Mutations in a minibinder modelled against a glutaredoxin-like protein

The target was a glutaredoxin-like protein from Eumetazoa, possibly a single domain of it: MLLSQKPRLFRQFCSRKFRPVLTLFTKDQCPLCDEAKEALEPYKHRFELQEVDITAPENKVWFERYKYDIPVFHLNGQFLMMHRVNATLLEKHLNRSQ

The starting design was a 90-residue helical minibinder: SPFTLEDIKEIIEEMEEELKEELKEKLGEDAAREFEQFLEKRAPRAKEIDKEYEKASSDEEKERLMEEYVQLYRIAHAFATDMLEEKKLQ

Predicted starting complex, target first:
């Protein structure tokens, strides 16, 4: 096995075996974020939820980018939707991720 | 799994270093430090998984531990990919 191919093969294996990572950019005291979490409940077994508090000191990049748009959602590191959960869009992408 | 935990750890460490260097090059030291801090928050669980894997008596338990180890990385990879994707939009 060529060493340069090992990470590529590993990433392909992971994308087929594991649930996608849904990232929720959020903060404390965010009613729309609370609503979003409730809307995600029917789907929570189909993804791994990663919450990112944009007000935390380590997340300055996300604070500057999303402070007026939370909640924001990325799927596997790519923007998906913002403000409210779009169930149709979410289901479409979850079905595509194998 | 076609991988052992040792294989997974070696691959993940290499990929994490590559991501850190890419973040530094494209987004600067602050971004690379943010990624490193993200990894550090998860390192205690990664070390626990390693120890639990050594003690595991069943293949099923070992597989679950490897999967959890990989998922810790997938979450970190998503975090780094988000930062890099933001740069492309600007």
């Amino acid at each position: 096995m060529l060493l340069s191919q090992k990470p590529r093969l590993f990433r392909q294996f992971c994308s087929r075996k594991f649930r996608p990572v849904l990232t929720l950019f959020t903060k404390d005291q965010c009613p729309l974020c609370d609503e979003a979490k409730e809307a995600l409940e029917p789907y929570k077994h189909r993804f791994e939820l990663q919450e990112v508090d944009i007000t935390a000191p380590e997340n300055k990049v996300w604070f500057e980018r999303y402070k007026y748009d939370i909640p924001v959602f990325h799927l596997n590191g790519q923007f998906l939707m913002m403000h409210r959960v779009n169930a149709t869009l979410l289901e479409k992408h979850l079905n595509r991720s194998q | 799994s076609p991988f052992t935990l040792e294989d997974i750890k070696e691959i993940i460490e290499e990929m994490e270093e590559e991501l850190k260097e890419e973040l530094k090059e494209k987004l600067g030291e602050d971004a690379a430090r943010e990624f490193e801090q993200f990894l550090e928050k998860r390192a205690p669980r990664a070390k626990e998984i390693d120890k639990e894997y050594e003690k595991a008596s069943s293949d099923e338990e070992k597989e679950r531990l490897m999967e959890e180890y990989v998922q810790l990385y997938r979450i970190a990879h998503a975090f780094a990919t988000d930062m890099l994707e933001e740069k492309k939009l600007q």

The site considered here comprised an N-terminal helical stretch of the target (including F10 and F13), the loop after it (R16 to P20), several strands (including V21, E48, Q50 and H74), and the region from E58 to R65. All structures and outcomes were computed, and none was checked by experiment. Each trial mutated the running best, initially the starting design, which could not be placed on the target with confidence.

(1) R74K/L89F, in helix 3 and the C-terminal tail, scored below the starting design. The pair shortened a basic side chain and added an aromatic ring, but without a reliable pose neither effect could be traced.

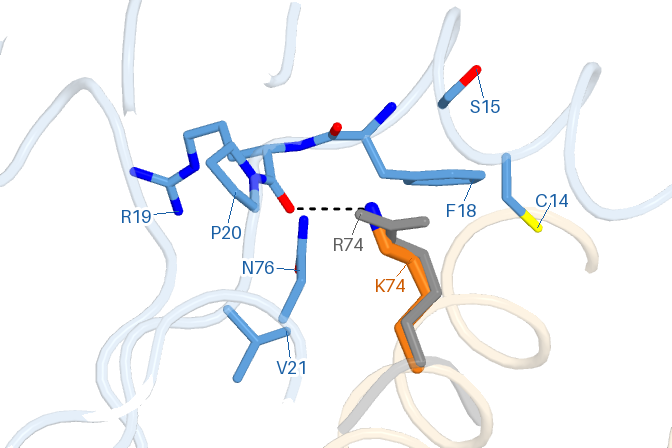
R74K near target F18, R19 and V21, with the old side chain gray, the new one orange and target residues blue. Here and below, any dashes link polar atoms that lie close in one sampled model; the text goes by what most predictions agree on, which may be fewer bonds.

(2) M15W, in helix 1, was disfavored by the calculation. Tryptophan is bulkier and stiffer than methionine, but the placement remained too uncertain to explain the result.

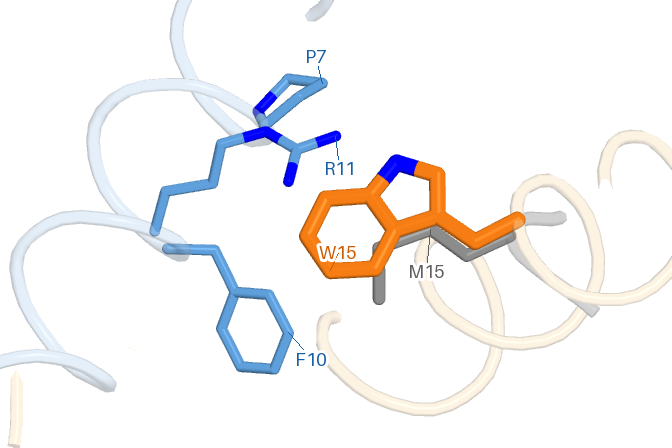
M15W beside target P7, F10 and R11.

(3) F3Y/L89F, which altered both terminal loops, underperformed in silico. Adding a hydroxyl at one end and a ring at the other yielded no dependable complex, and the two effects could not be separated.

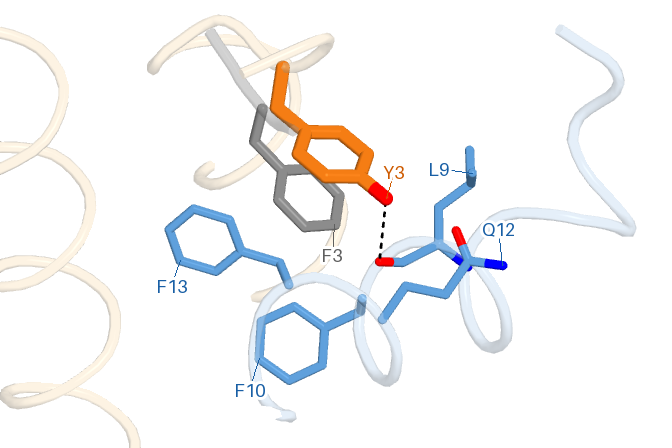
F3Y with target L9, F10, Q12 and F13.

(4) E67V/L89Q was predicted to be deleterious. It removed a charge from helix 3 and made the tail more polar, again leaving no trustworthy contacts to interpret.

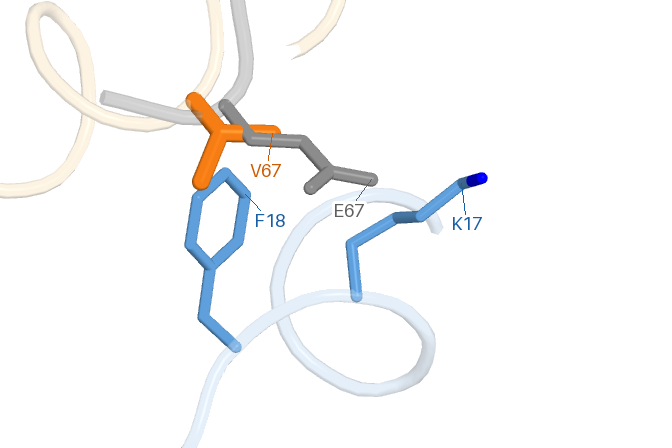
E67V near target K17 and F18.

(5) E67W alone scored below the starting design. A large aromatic in place of this helix 3 glutamate left the binding mode unresolved.

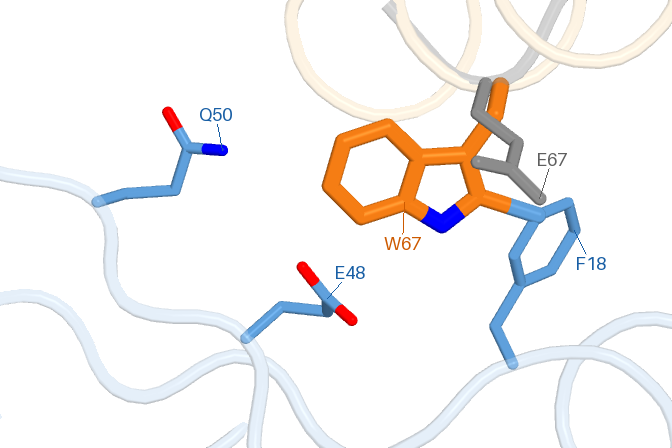
E67W with target F18, E48 and Q50, the old binder laid onto the new pose.

(6) F3L, in the N-terminal loop, outperformed the starting design in silico and became the running best. A confident pose emerged, with binder L3 resting against target L9, F10 and F13. A smaller aliphatic side chain may have fitted this hydrophobic patch more readily than phenylalanine or tyrosine did.

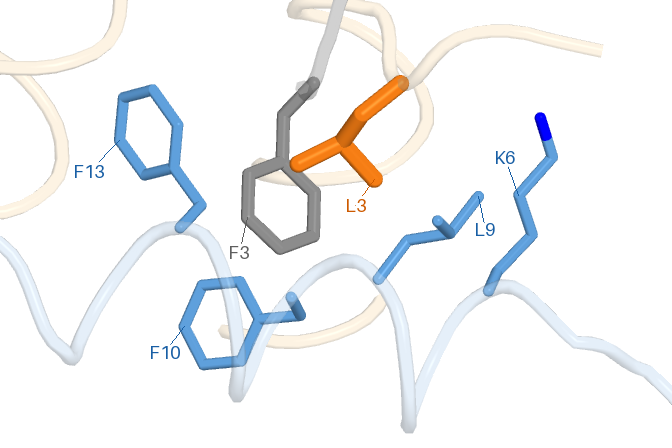
F3L among target K6, L9, F10 and F13.

(7) E67D, in helix 3, scored far below the running best. The glutamate had lain against target F13 and F18 while forming a salt bridge with target R16, and with aspartate the pose became unreliable. Since the charge was preserved, the extra methylene probably mattered for reach and packing.

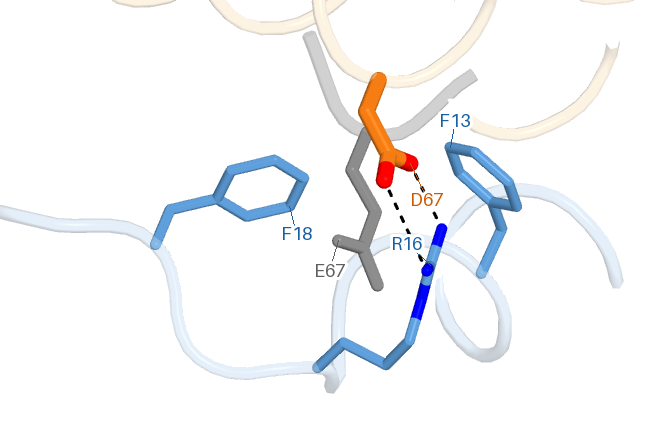
E67D with target F13, R16 and F18.

(8) Q37W, in helix 2, was disfavored by the calculation. The glutamine had contacted target E58, whereas the variant had no well-defined placement. A bulky indole may have been ill suited to this charged loop.

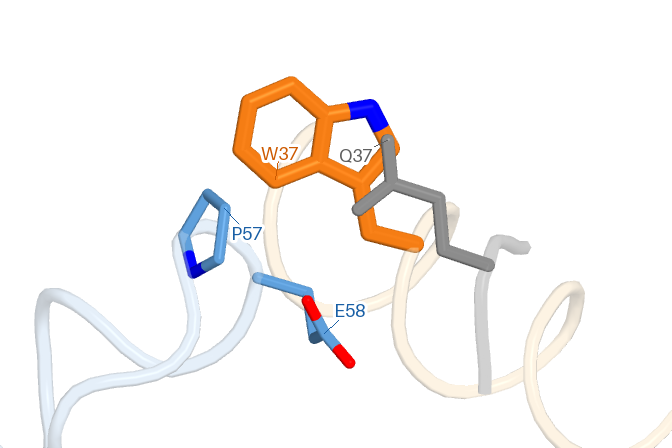
Q37W beside target P57 and E58.

(9) E67Y was predicted to be strongly deleterious, and confidence in the pose was lost. Tyrosine can pack against phenylalanines but cannot form a salt bridge with target R16. Together with the aspartate, valine and tryptophan trials, this suggested that position 67 needed both the length and the charge of glutamate.

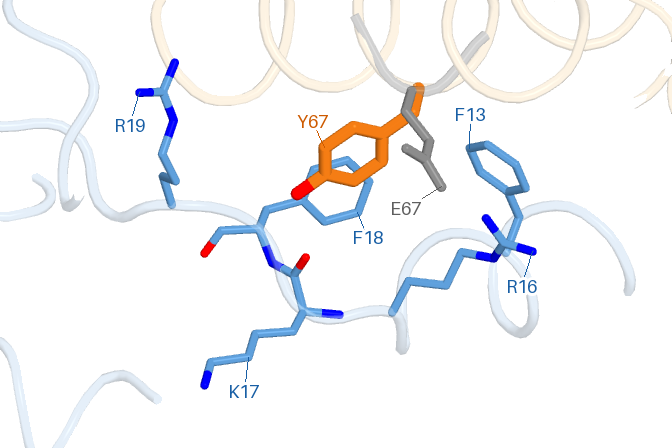
E67Y near target F13, R16 and F18, the variant laid onto the earlier design's pose.

(10) D82S, late in helix 3, outperformed the running best in silico by a wide margin and was retained. Like aspartate, serine touched target W62 and hydrogen bonded to target H74. It also bonded to the backbone of target G77 and, through its own backbone, to target R65, while binder M83 reached target V61. A small neutral residue plausibly avoided the cost of burying a carboxylate.

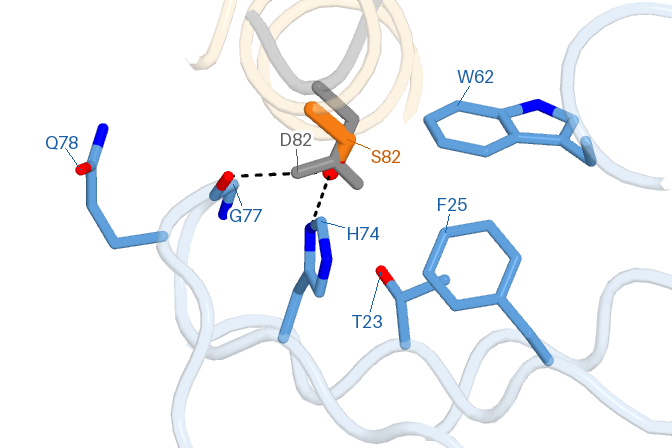
D82S with target F25, W62, H74 and G77.

(11) I75K, in helix 3, was favored by the calculation and carried forward. Isoleucine had packed against target V21, E48 and Q50. Lysine kept the V21 and E48 contacts, added a salt bridge with E48, and hydrogen bonded to Q50 through its backbone. Its hydrocarbon stem and charged tip seemed to match this mixed surface. Elsewhere, binder K41 met target E58, and binder M83 left target V61.

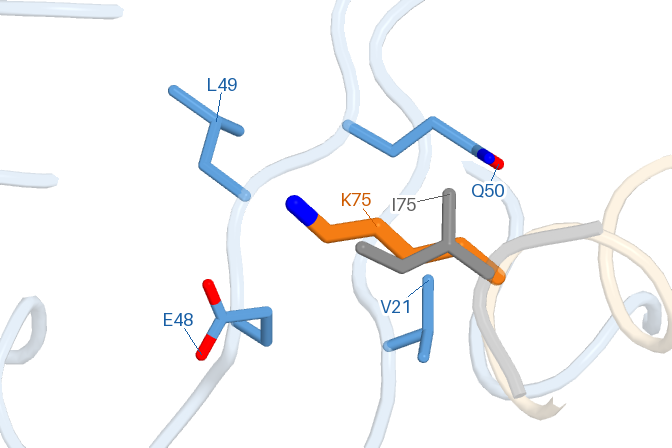
I75K against target V21, E48 and Q50.

(12) I8A, in helix 1, was predicted to be neutral and was not kept. Isoleucine had touched target F10 and F13, while alanine reached only F10, and binder V70 lost target C14. A new salt bridge between binder E10 and target K6 may have compensated.

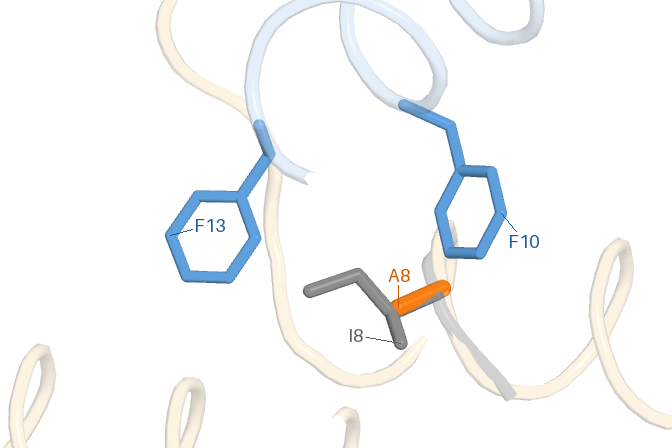
I8A beside target F10 and F13.

(13) Q71N/E85N, in helix 3 and the tail, scored level with the running best, which stood. The shorter N71 still touched target E48 but lost the hydrogen bond to the target R19 backbone. Binder N85 traded contact with target Q78 for a bond to the target G77 backbone. Binder E34 lost its hold on target K60, and binder K75 its packing on E48. Gains and losses may have cancelled.

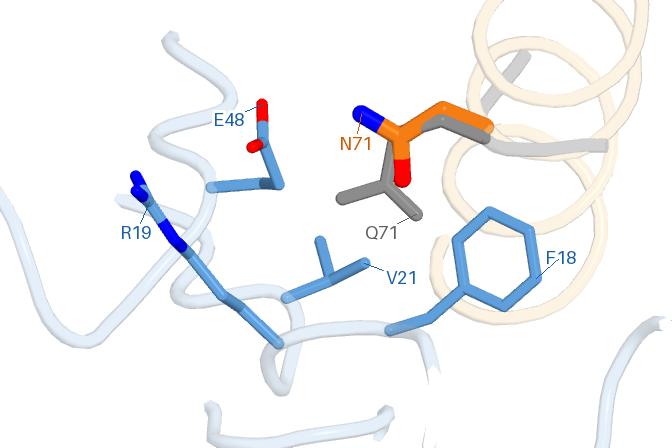
Q71N with target F18, R19, V21 and E48.

(14) A78G, in helix 3, underperformed in silico. Alanine had nestled against target V21 and N76, whereas glycine only grazed target N76 and G77, and binder K75 no longer packed against target E48. The missing methyl and the poor helix propensity of glycine likely outweighed new contacts from binder E85 to target R65 and H74.

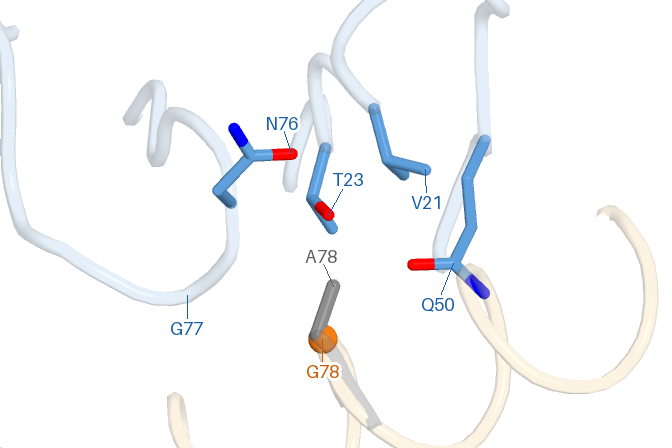
A78G near target V21, N76 and G77.

(15) E34A/F38L, both in helix 2, scored above the running best and replaced it. Binder E34 had lain along target E58 to V61, hydrogen bonding to the K60 and V61 backbones, and binder F38 had rested on target Q50. Alanine and leucine made only glancing contact, and packing of binder K41 on target E58 and binder K75 on target E48 also lapsed. The contacts therefore did not explain the gain. Relief of crowding or of repulsion from target E58 was possible, but neither mutation was tested alone.

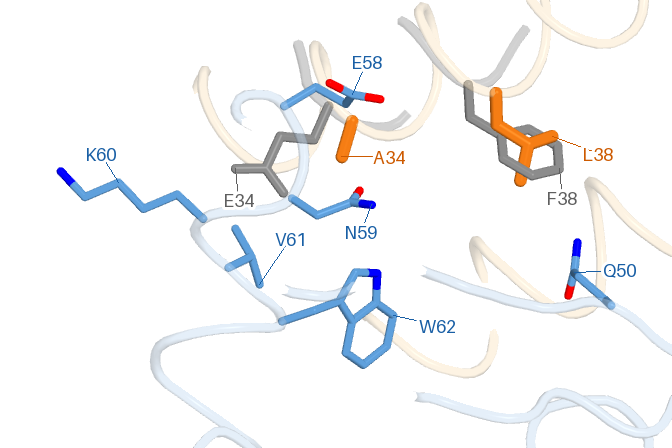
E34A/F38L with target Q50, E58, N59, K60 and V61.

(16) S82P left the calculated outcome essentially unchanged and was set aside. Proline gave up the hydrogen bonds to target H74 and G77, but packed against both and W62 and kept the backbone bond to target R65. Binder K75 gained packing on target E48 and Q50, while binder T81 lost target G77. The benefit of D82S thus probably owed more to removing the carboxylate than to the hydroxyl.

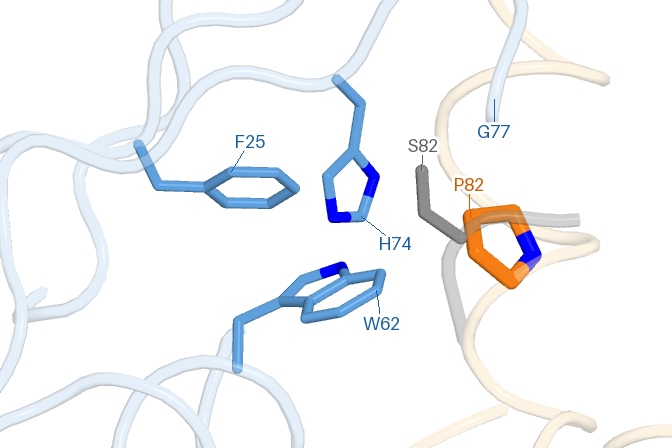
S82P among target F25, W62, H74 and G77.

(17) V70Q, in helix 3, was predicted to be neutral, so valine stayed. Valine had contacted target F13, C14 and F18. Glutamine kept both aromatics and hydrogen bonded to target R16 and the F13 backbone. The binder's N-terminal region gained contacts with target Q12 and F13, but binder L3 left target F10 and binder D7 lost its salt bridge with target K6, apparently an even exchange.

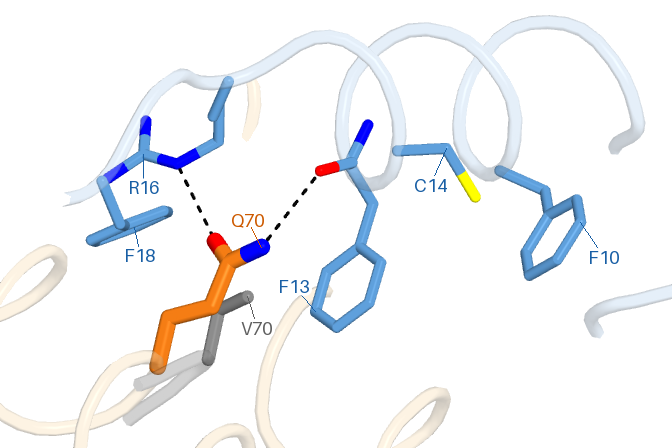
V70Q with target F13, C14, R16 and F18.

(18) L38M, in helix 2, was neither favored nor disfavored by the calculation, and leucine was kept. Both side chains merely brushed target Q50, consistent with a peripheral position.

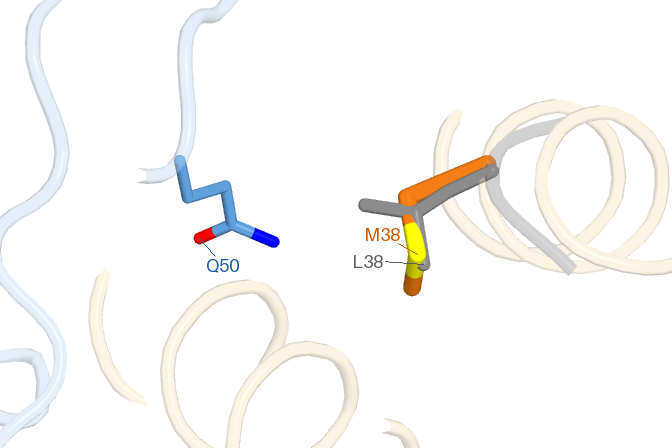
L38M beside target Q50.

(19) E63G, in helix 3, scored about the same as the running best and was not adopted. Glutamate had packed against target R16 and formed a salt bridge with it, whereas glycine scarcely reached target F13. This bridge appeared dispensable, perhaps because binder E67 could also pair with R16.

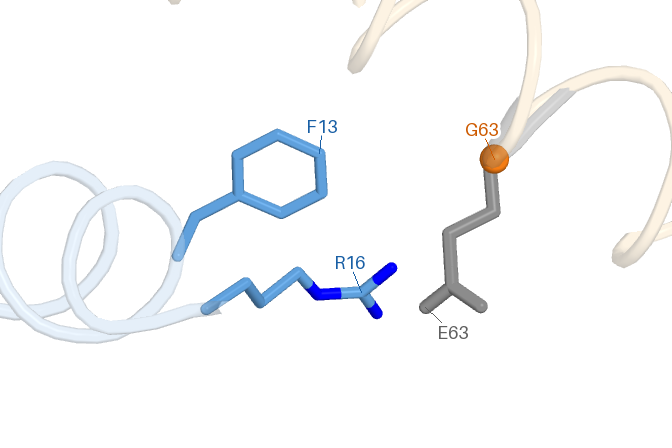
E63G near target F13 and R16.

The best design overall came from trial 15 and carried F3L/E34A/F38L/I75K/D82S. It had a confident predicted interface and scored far above the start: SPLTLEDIKEIIEEMEEELKEELKEKLGEDAARAFEQLLEKRAPRAKEIDKEYEKASSDEEKERLMEEYVQLYRKAHAFATSMLEEKKLQ

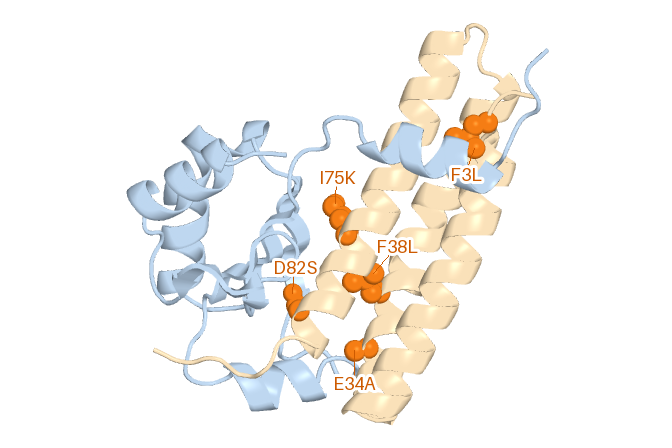
The final complex, with the target pale blue, the binder pale orange and side chains that differ from the start as orange spheres.

The predictions favored a binder that covered the hydrophobic patch at target L9, F10, F13 and F18 and ran helix 3 across the target's strands. Leucine at binder position 3 suited the patch, supported by I8, I11, I12, M15, M66 and V70, although positions 8 and 70 tolerated change. Along helix 3, the calculations favored glutamate at 67 for target R16, lysine at 75 for target V21 and E48, alanine at 78, and a small uncharged residue at 82 beside target W62 and H74. Binder R74 bonded to the target R19 backbone, and binder F79 and M83 covered target W62, though none was varied alone.

The predictions argued against aromatics at binder positions 3, 15, 37 and 67, any tested replacement of E67, glycine at 78 and aspartate at 82. In helix 2 they favored the smaller pair A34/L38, so more extensive contact did not necessarily mean better predicted binding.